Designing a minibinder against an EthD domain-containing protein

How can a small helical protein hold on to a surface that mixes oily and charged groups? This site on an EthD domain-containing protein from Actinomycetes has aromatic and aliphatic side chains close to both acids and bases. A binder must cover nonpolar surface without crowding it or stranding a charge away from water. Every complex described here is a model, and every binding outcome is a prediction drawn from such models, not a measurement.

Target sequence: MSYKIVAFLAKREGLSMEDFVDYYENRHVPLVLGLPETPNSYVRNYIEPSGDDIEFDVISELRFDDEGAYKRWIAAMFAPNSGIPEDEDQFLDRRRTRSHVVRECPISSVQ

Starting binder, 64 residues: SLTLEEQLRAIARRVAEYGYPEVAAVQLVRIRMNAAGITDEEEIERIGREYYREAIRELEEEAQ

The two are predicted to dock like this:
């Protein structure tokens, strides 16, 4: 039914975690949601400090009605003058960023 | 000045560098190929996947 993307994002060198969260929530997300096509759900899961080396700083989940909606969103994201790729450069370490189409398999709570 | 092939490879490389999945690369390649009058979906998907996977390999080698 839905089409789901999971993105593993790393903050750009030189940003504190606090500044990274502020930029993503208050600058980048509004730009994305201002596009003519938007995800139905957009959840950012910021990784809590643990003392370990962290390869990613946030795991973001995006949902779309179907693959077609995702494709239209991609076209909007990369359209000339969208500003999105340039905005991603402001806060992401692009070389450590990855996203995947996933198949979600929830645990049933009903017997 | 860039050939269509060079443009398609650049599109796929950009998608890979930005960390987006193969389906995104195929979609952007489709848009460019459609603008060039090419609508054969089988060819579009083959080229989009091929160039994206090539870009992924290049990026992985550069990271080592």

The binder meets the site with its first two helices and the loop between them. Each candidate is made from, and compared with, the best design so far, called the parent. Mutations are always in the binder.

1. The binder's Q27, on helix 2, rests against the target's K71. What does an aromatic ring do here, in Q27Y? Prediction: affinity is about the same, and the parent stays. Tyrosine also lies against K71, apparently offering no net advantage, while the binder's V23 and I31 lose contact with the target's Y70 and A75.

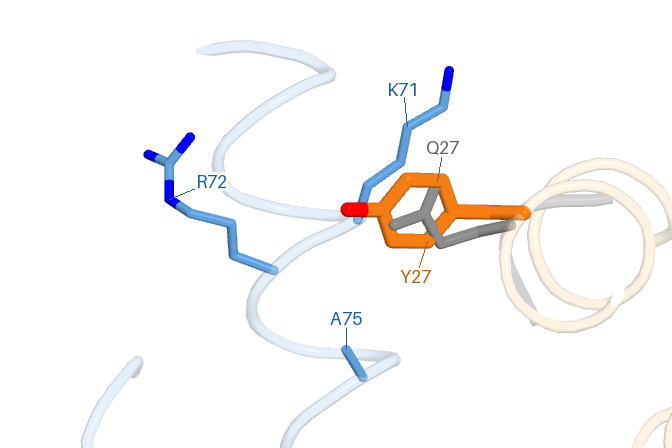
Q27Y near the target's K71, R72 and A75, with the old side chain gray, the new one orange and target residues blue, as in all close-ups. Each close-up shows one of several predicted models, with close polar atoms joined by dashes; the text goes by what most predictions agree on, which may be fewer bonds.

2. In the binder's loop, Y20 contacts the target's W73, I74 and F78 and hydrogen-bonds to its E88. Can an aliphatic side chain stand in, as in Y20I? Prediction: binding is far weaker, and the model cannot place the binder reliably. Isoleucine is hydrophobic, but probably lacks the reach and flat face to cover this patch.

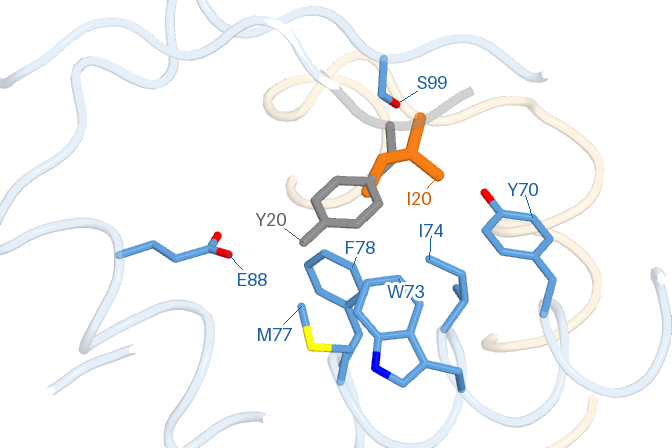
Y20I with the target's W73, I74, F78 and E88.

3. The binder's E17, on helix 1, only grazes the target's R94, and its A24, on helix 2, sits against the target's I74. What follows from E17Q/A24M? Prediction: the pair is expected to reduce affinity greatly. No dependable binding arrangement emerges. Methionine may be too large for alanine's space, though its effect cannot be separated from the loss of E17's charge.

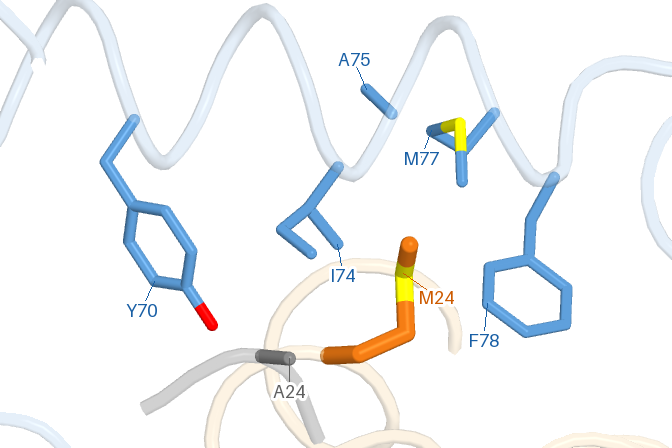
A24M with the target's Y70, I74 and F78.

4. Return to the binder's Q27, against the target's K71. What if the amide becomes an acid, in Q27E? Prediction: binding is much stronger, and this becomes the parent. E27 makes the same contact, so the contacts alone do not explain the gain. Plausibly its negative charge complements K71 and eases repulsion between that lysine and the binder's nearby R30.

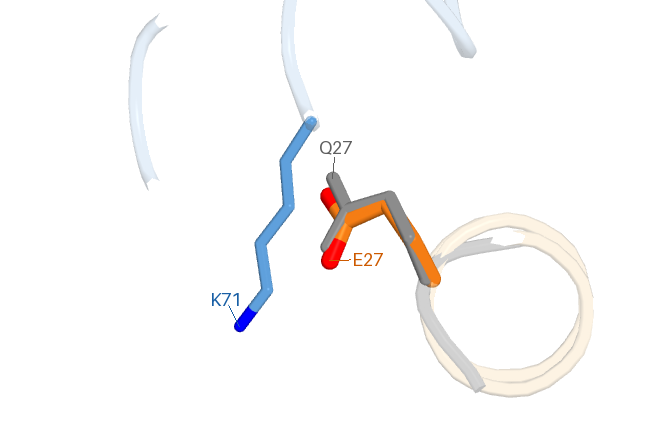
Q27E beside the target's K71.

5. The binder's R49, on helix 3, has no consistent contact with the target. Does R49K matter? Prediction: the candidate ranks about level with the parent and is not kept. Lysine preserves the charge and also stays off the interface. Elsewhere, a salt bridge from the binder's R14 to the target's E86 disappears at little apparent cost.

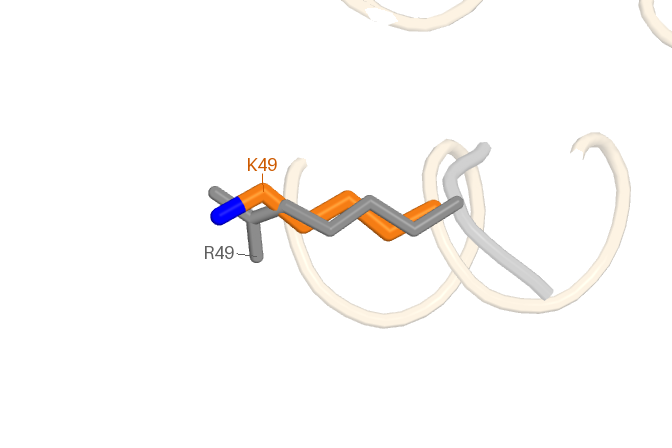
R49K, with no target residue near enough to be drawn.

6. On helix 2, the binder's L28 leans on the target's I74 and F78. How does a larger hydrophobe fare, in L28W? Prediction: this candidate is far less likely to bind, by the model. Its placement is uncertain, and the rigid indole probably overfills a space that suits leucine.

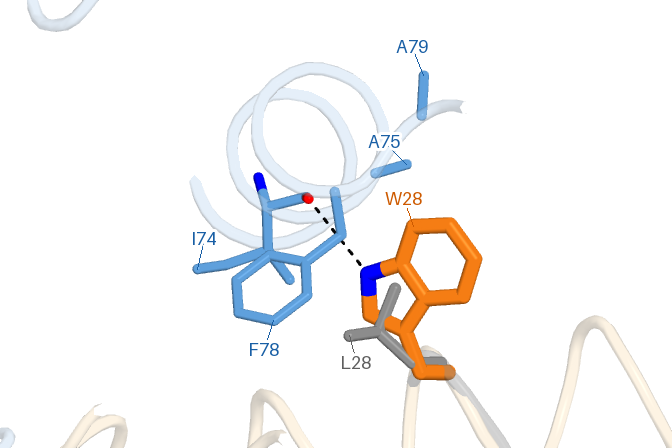
L28W with the target's I74, A75, F78 and A79.

7. The binder's Y20 spans the target's W73, I74, F78 and E88, while its I31, on helix 2, touches the target's A75. What about Y20V/I31L? Prediction: the pair ranks worse. V20 only brushes the target's S99, and L31 scarcely reaches A75. On helix 1, the binder's Y18 gains the target's F78 but loses a hydrogen bond to D89, and R14 leaves P85 and E86. Losing the ring is a likely cause, although neither mutation is tested alone.

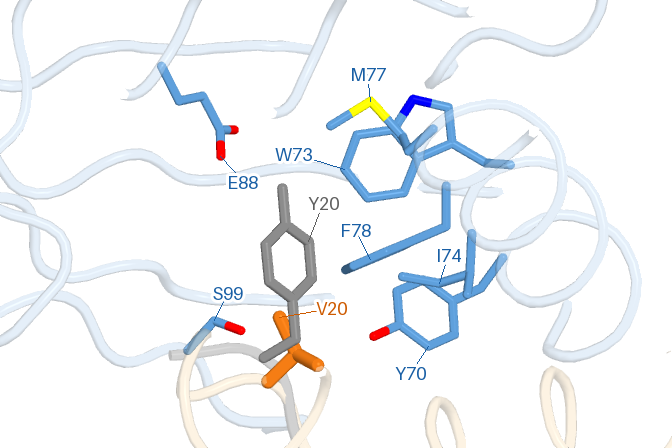
Y20V with the target's W73, I74, F78, E88 and S99.

8. The binder's Y20 lies on the nonpolar patch and hydrogen-bonds to the target's acidic E88. What happens with a base, in Y20R? Prediction: affinity is expected to fall sharply, and the model finds no convincing complex. Any attraction to E88 probably cannot repay removing the ring and putting a charge among hydrophobic residues.

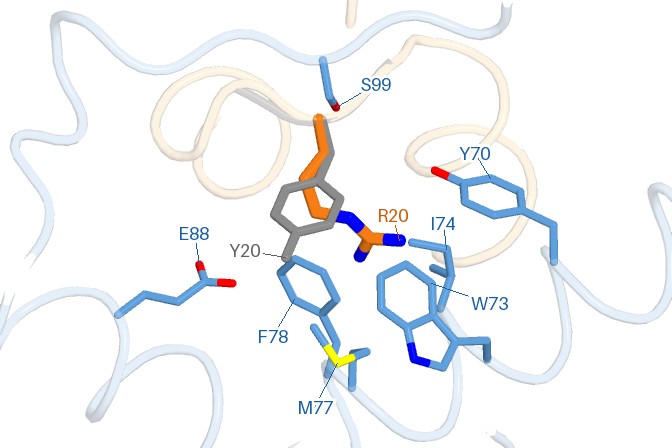
Y20R laid onto the parent's pose, with the target's W73, I74, F78 and E88.

9. The binder's E27 lies along the target's K71. How does a short, neutral side chain compare, in E27T? Prediction: binding is weaker. Threonine still touches K71, which suggests that charge or reach matters beyond simple contact.

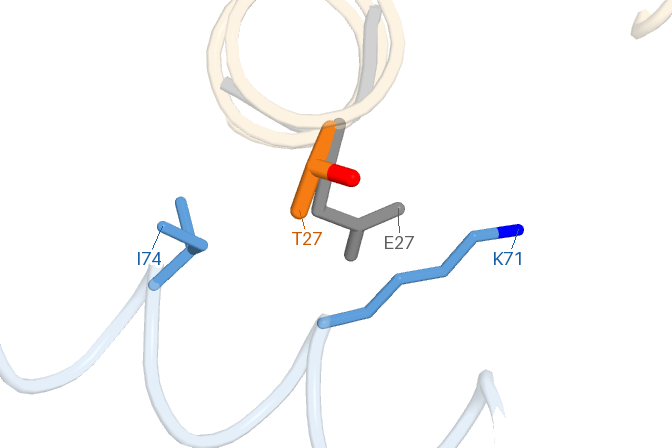
E27T with the target's K71 and I74.

10. On helix 1, the binder's Y18 contacts the target's P85 and R94 and hydrogen-bonds to D89 and R94. What does Y18W do? Prediction: affinity changes little, and the parent stands. Tryptophan keeps P85 and R94 and adds F78 but gives up the hydrogen bonds. The binder's V23 picks up the target's E67, while its R14 loses P85 and E86. These changes may roughly cancel.

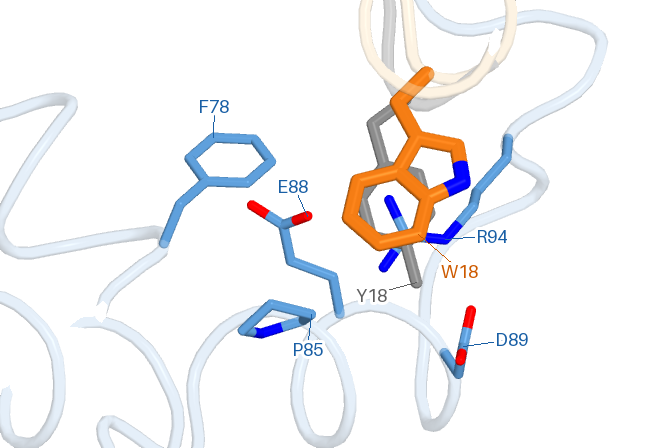
Y18W with the target's F78, P85, D89 and R94.

11. The binder's Y18 meets the target's P85, D89 and R94, and its E27 meets K71. What comes of a base and a shorter acid, Y18K/E27D? Prediction: the candidate ranks far worse, with no trustworthy model of the complex. Lysine may cover less surface than tyrosine, or aspartate may fall short of K71; the pair cannot tell us which.

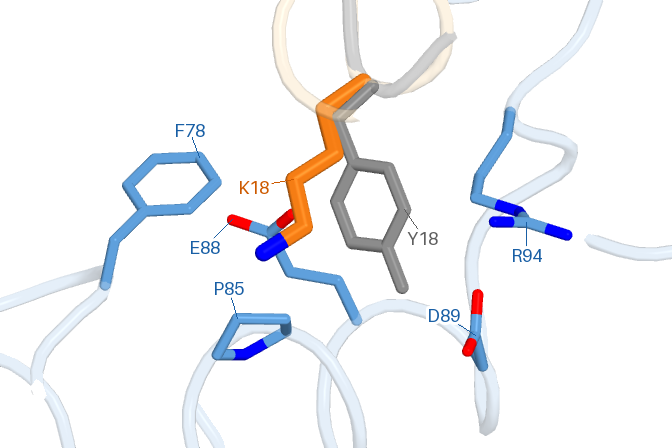
Y18K laid onto the parent's pose, with the target's P85, E88, D89 and R94.

12. The binder's A24 sets its methyl group against the target's I74. What about a long, flexible side chain, in A24K? Prediction: binding is much weaker, and the binder's position is unresolved. Lysine probably brings both excess bulk and a charge into a tight nonpolar space.

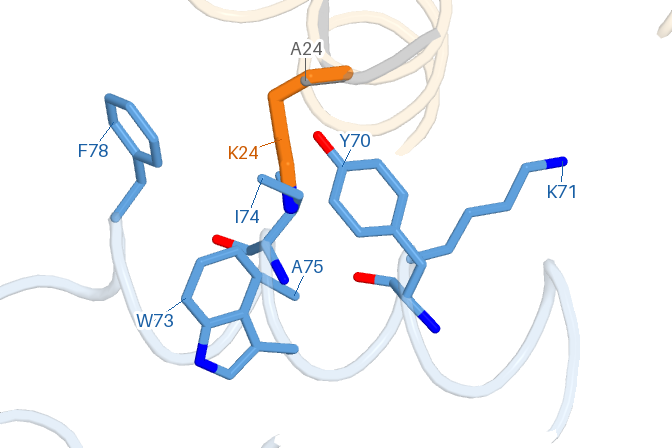
A24K laid onto the parent's pose, with the target's Y70, I74 and F78.

13. The hydroxyl of the binder's Y18 hydrogen-bonds to the target's D89 and R94. What happens without it, in Y18F? Prediction: the ranking is essentially unchanged, so tyrosine stays. Phenylalanine still rests on the target's P85 and R94, suggesting that those hydrogen bonds add little net benefit.

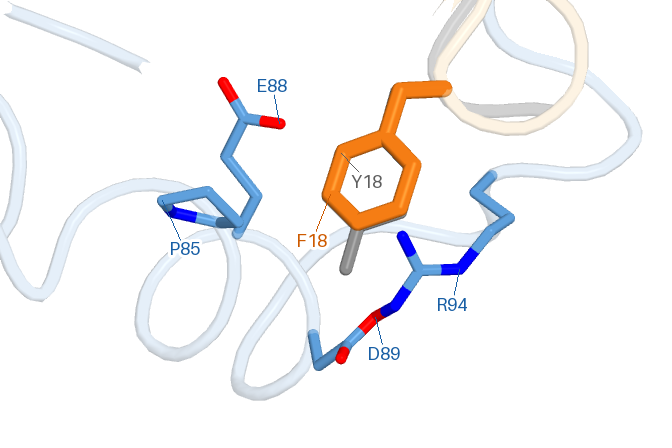
Y18F with the target's P85, E88, D89 and R94.

14. The binder's Y18 touches the target's P85 and R94 and hydrogen-bonds to its acidic D89. How does Y18R fare? Prediction: it is expected to enhance affinity, and becomes the parent. Arginine contacts F78, P85 and R94, hydrogen-bonds to the P85 backbone and forms salt bridges with E88 and D89. This blend of packing and charge pairing seems to outweigh both the like charge of R94 and the loss of the binder's R14 bridge to E86.

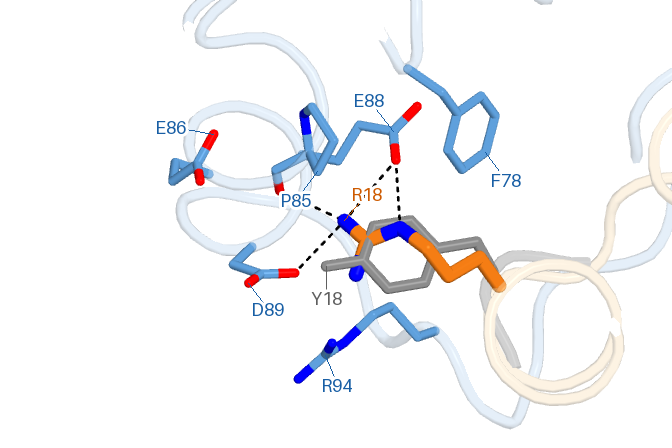
Y18R with the target's F78, P85, E88, D89 and R94.

15. The binder's R18 pairs with the target's E88 and D89 but sits close to its positive R94. What if the charge is reversed, in R18D? Prediction: the candidate is less likely to bind, by the model. Aspartate forms a salt bridge with R94, but faces the negative E88 and loses arginine's packing. The binder's R14 settles onto the target's F78, apparently too little to compensate.

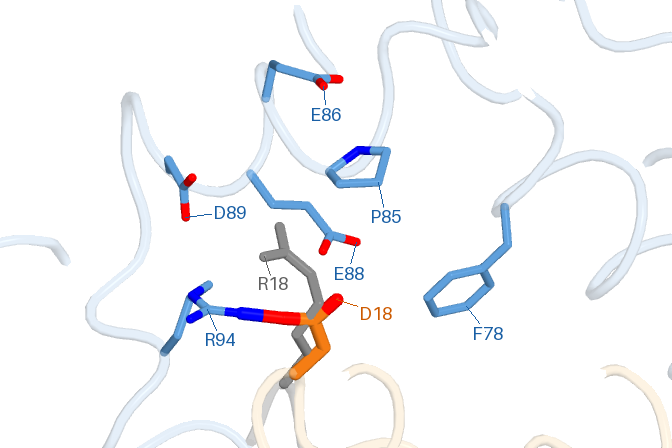
R18D with the target's P85, E88, D89 and R94.

16. On helix 1, the binder's R14 now only skims the target's F78 and P85, while its Y20 contacts I74 and F78 and hydrogen-bonds to E88. What does R14E/Y20F bring? Prediction: binding is stronger, and both mutations pass into the new parent. F20 covers W73, I74 and F78, and the binder's E14 and V15 rest on F78. R18 trades its hydrogen bond to the P85 backbone for one to the M77 backbone and loses its D89 bridge. Better coverage of the nonpolar patch may explain the gain, but neither mutation can be credited alone.

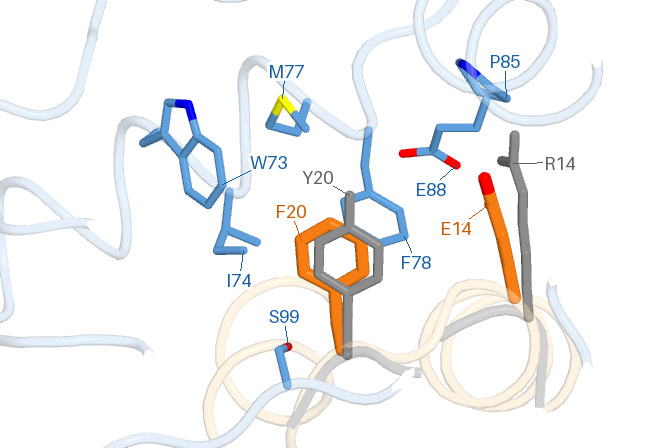
R14E/Y20F with the target's W73, I74, F78, P85 and E88.

17. The binder's E27 still lies against the target's K71. Can an imidazole serve, in E27H? Prediction: the candidate ranks worse. Histidine keeps the contact and even adds a hydrogen bond to the K71 backbone, but that apparently does not replace the negative charge.

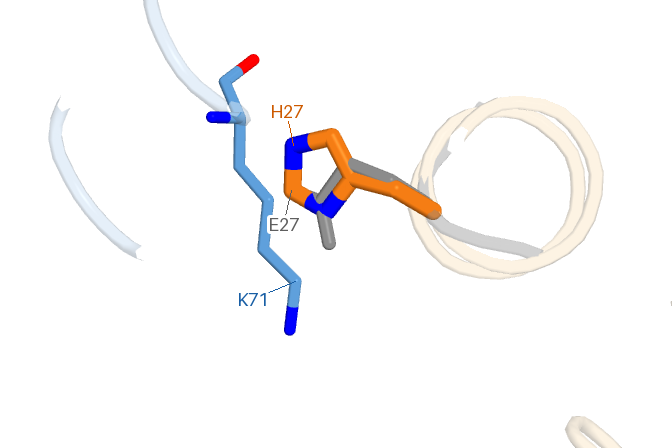
E27H beside the target's K71.

18. The binder's A24 touches the target's I74. What does a modest nonpolar enlargement do, in A24V? Prediction: it is expected to reduce affinity greatly. Valine reaches Y70 and F78 as well as I74, so lost contacts at this position are not the explanation. As with the other larger residues tried here, crowding is the likely problem.

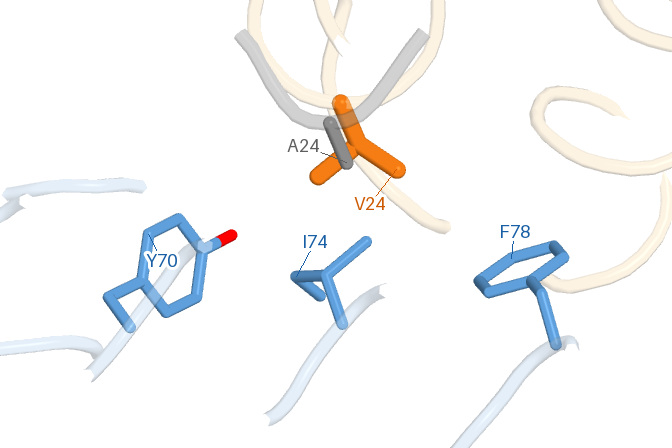
A24V with the target's Y70, I74 and F78.

The best design overall comes from candidate 16 and carries R14E/Y18R/Y20F/Q27E. Its predicted binding is far stronger than that of the start, and its interface is modeled with confidence.

Final sequence: SLTLEEQLRAIAREVAERGFPEVAAVELVRIRMNAAGITDEEEIERIGREYYREAIRELEEEAQ

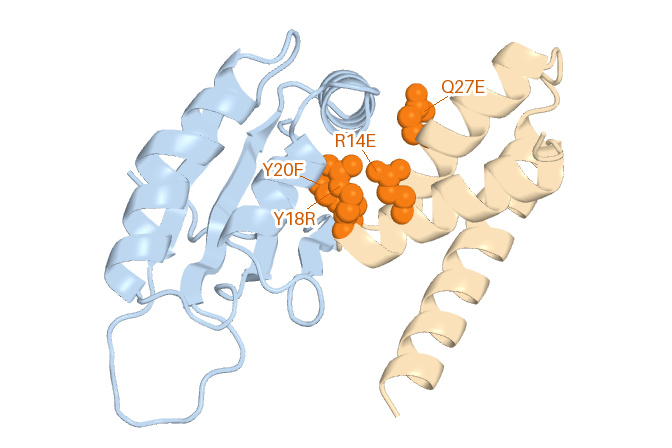
The whole final complex, with the target pale blue, the binder pale orange and the side chains that differ from the start as orange spheres.

What, then, does this target want? The predictions favor a closely fitted nonpolar center: an aromatic ring at binder position 20 against the target's W73, I74 and F78, a small alanine at 24 against I74, and leucine at 28 against I74 and F78. The ring's hydroxyl appears dispensable, at least alongside E14, which joins V15 on the target's F78. The binder's G19, never varied, hydrogen-bonds through its backbone to S99 in a target strand.

Around that center, the predictions favor long side chains of complementary charge: glutamate at binder position 27 beside the target's K71, and arginine at 18, lying across F78 and P85 and pairing with E88. They argue against aliphatic or basic residues at 20, enlarging 24, tryptophan at 28, aspartate at 18 and giving up the charge at 27. In these models, an added contact is no guarantee of improvement; size and charge must suit the spot.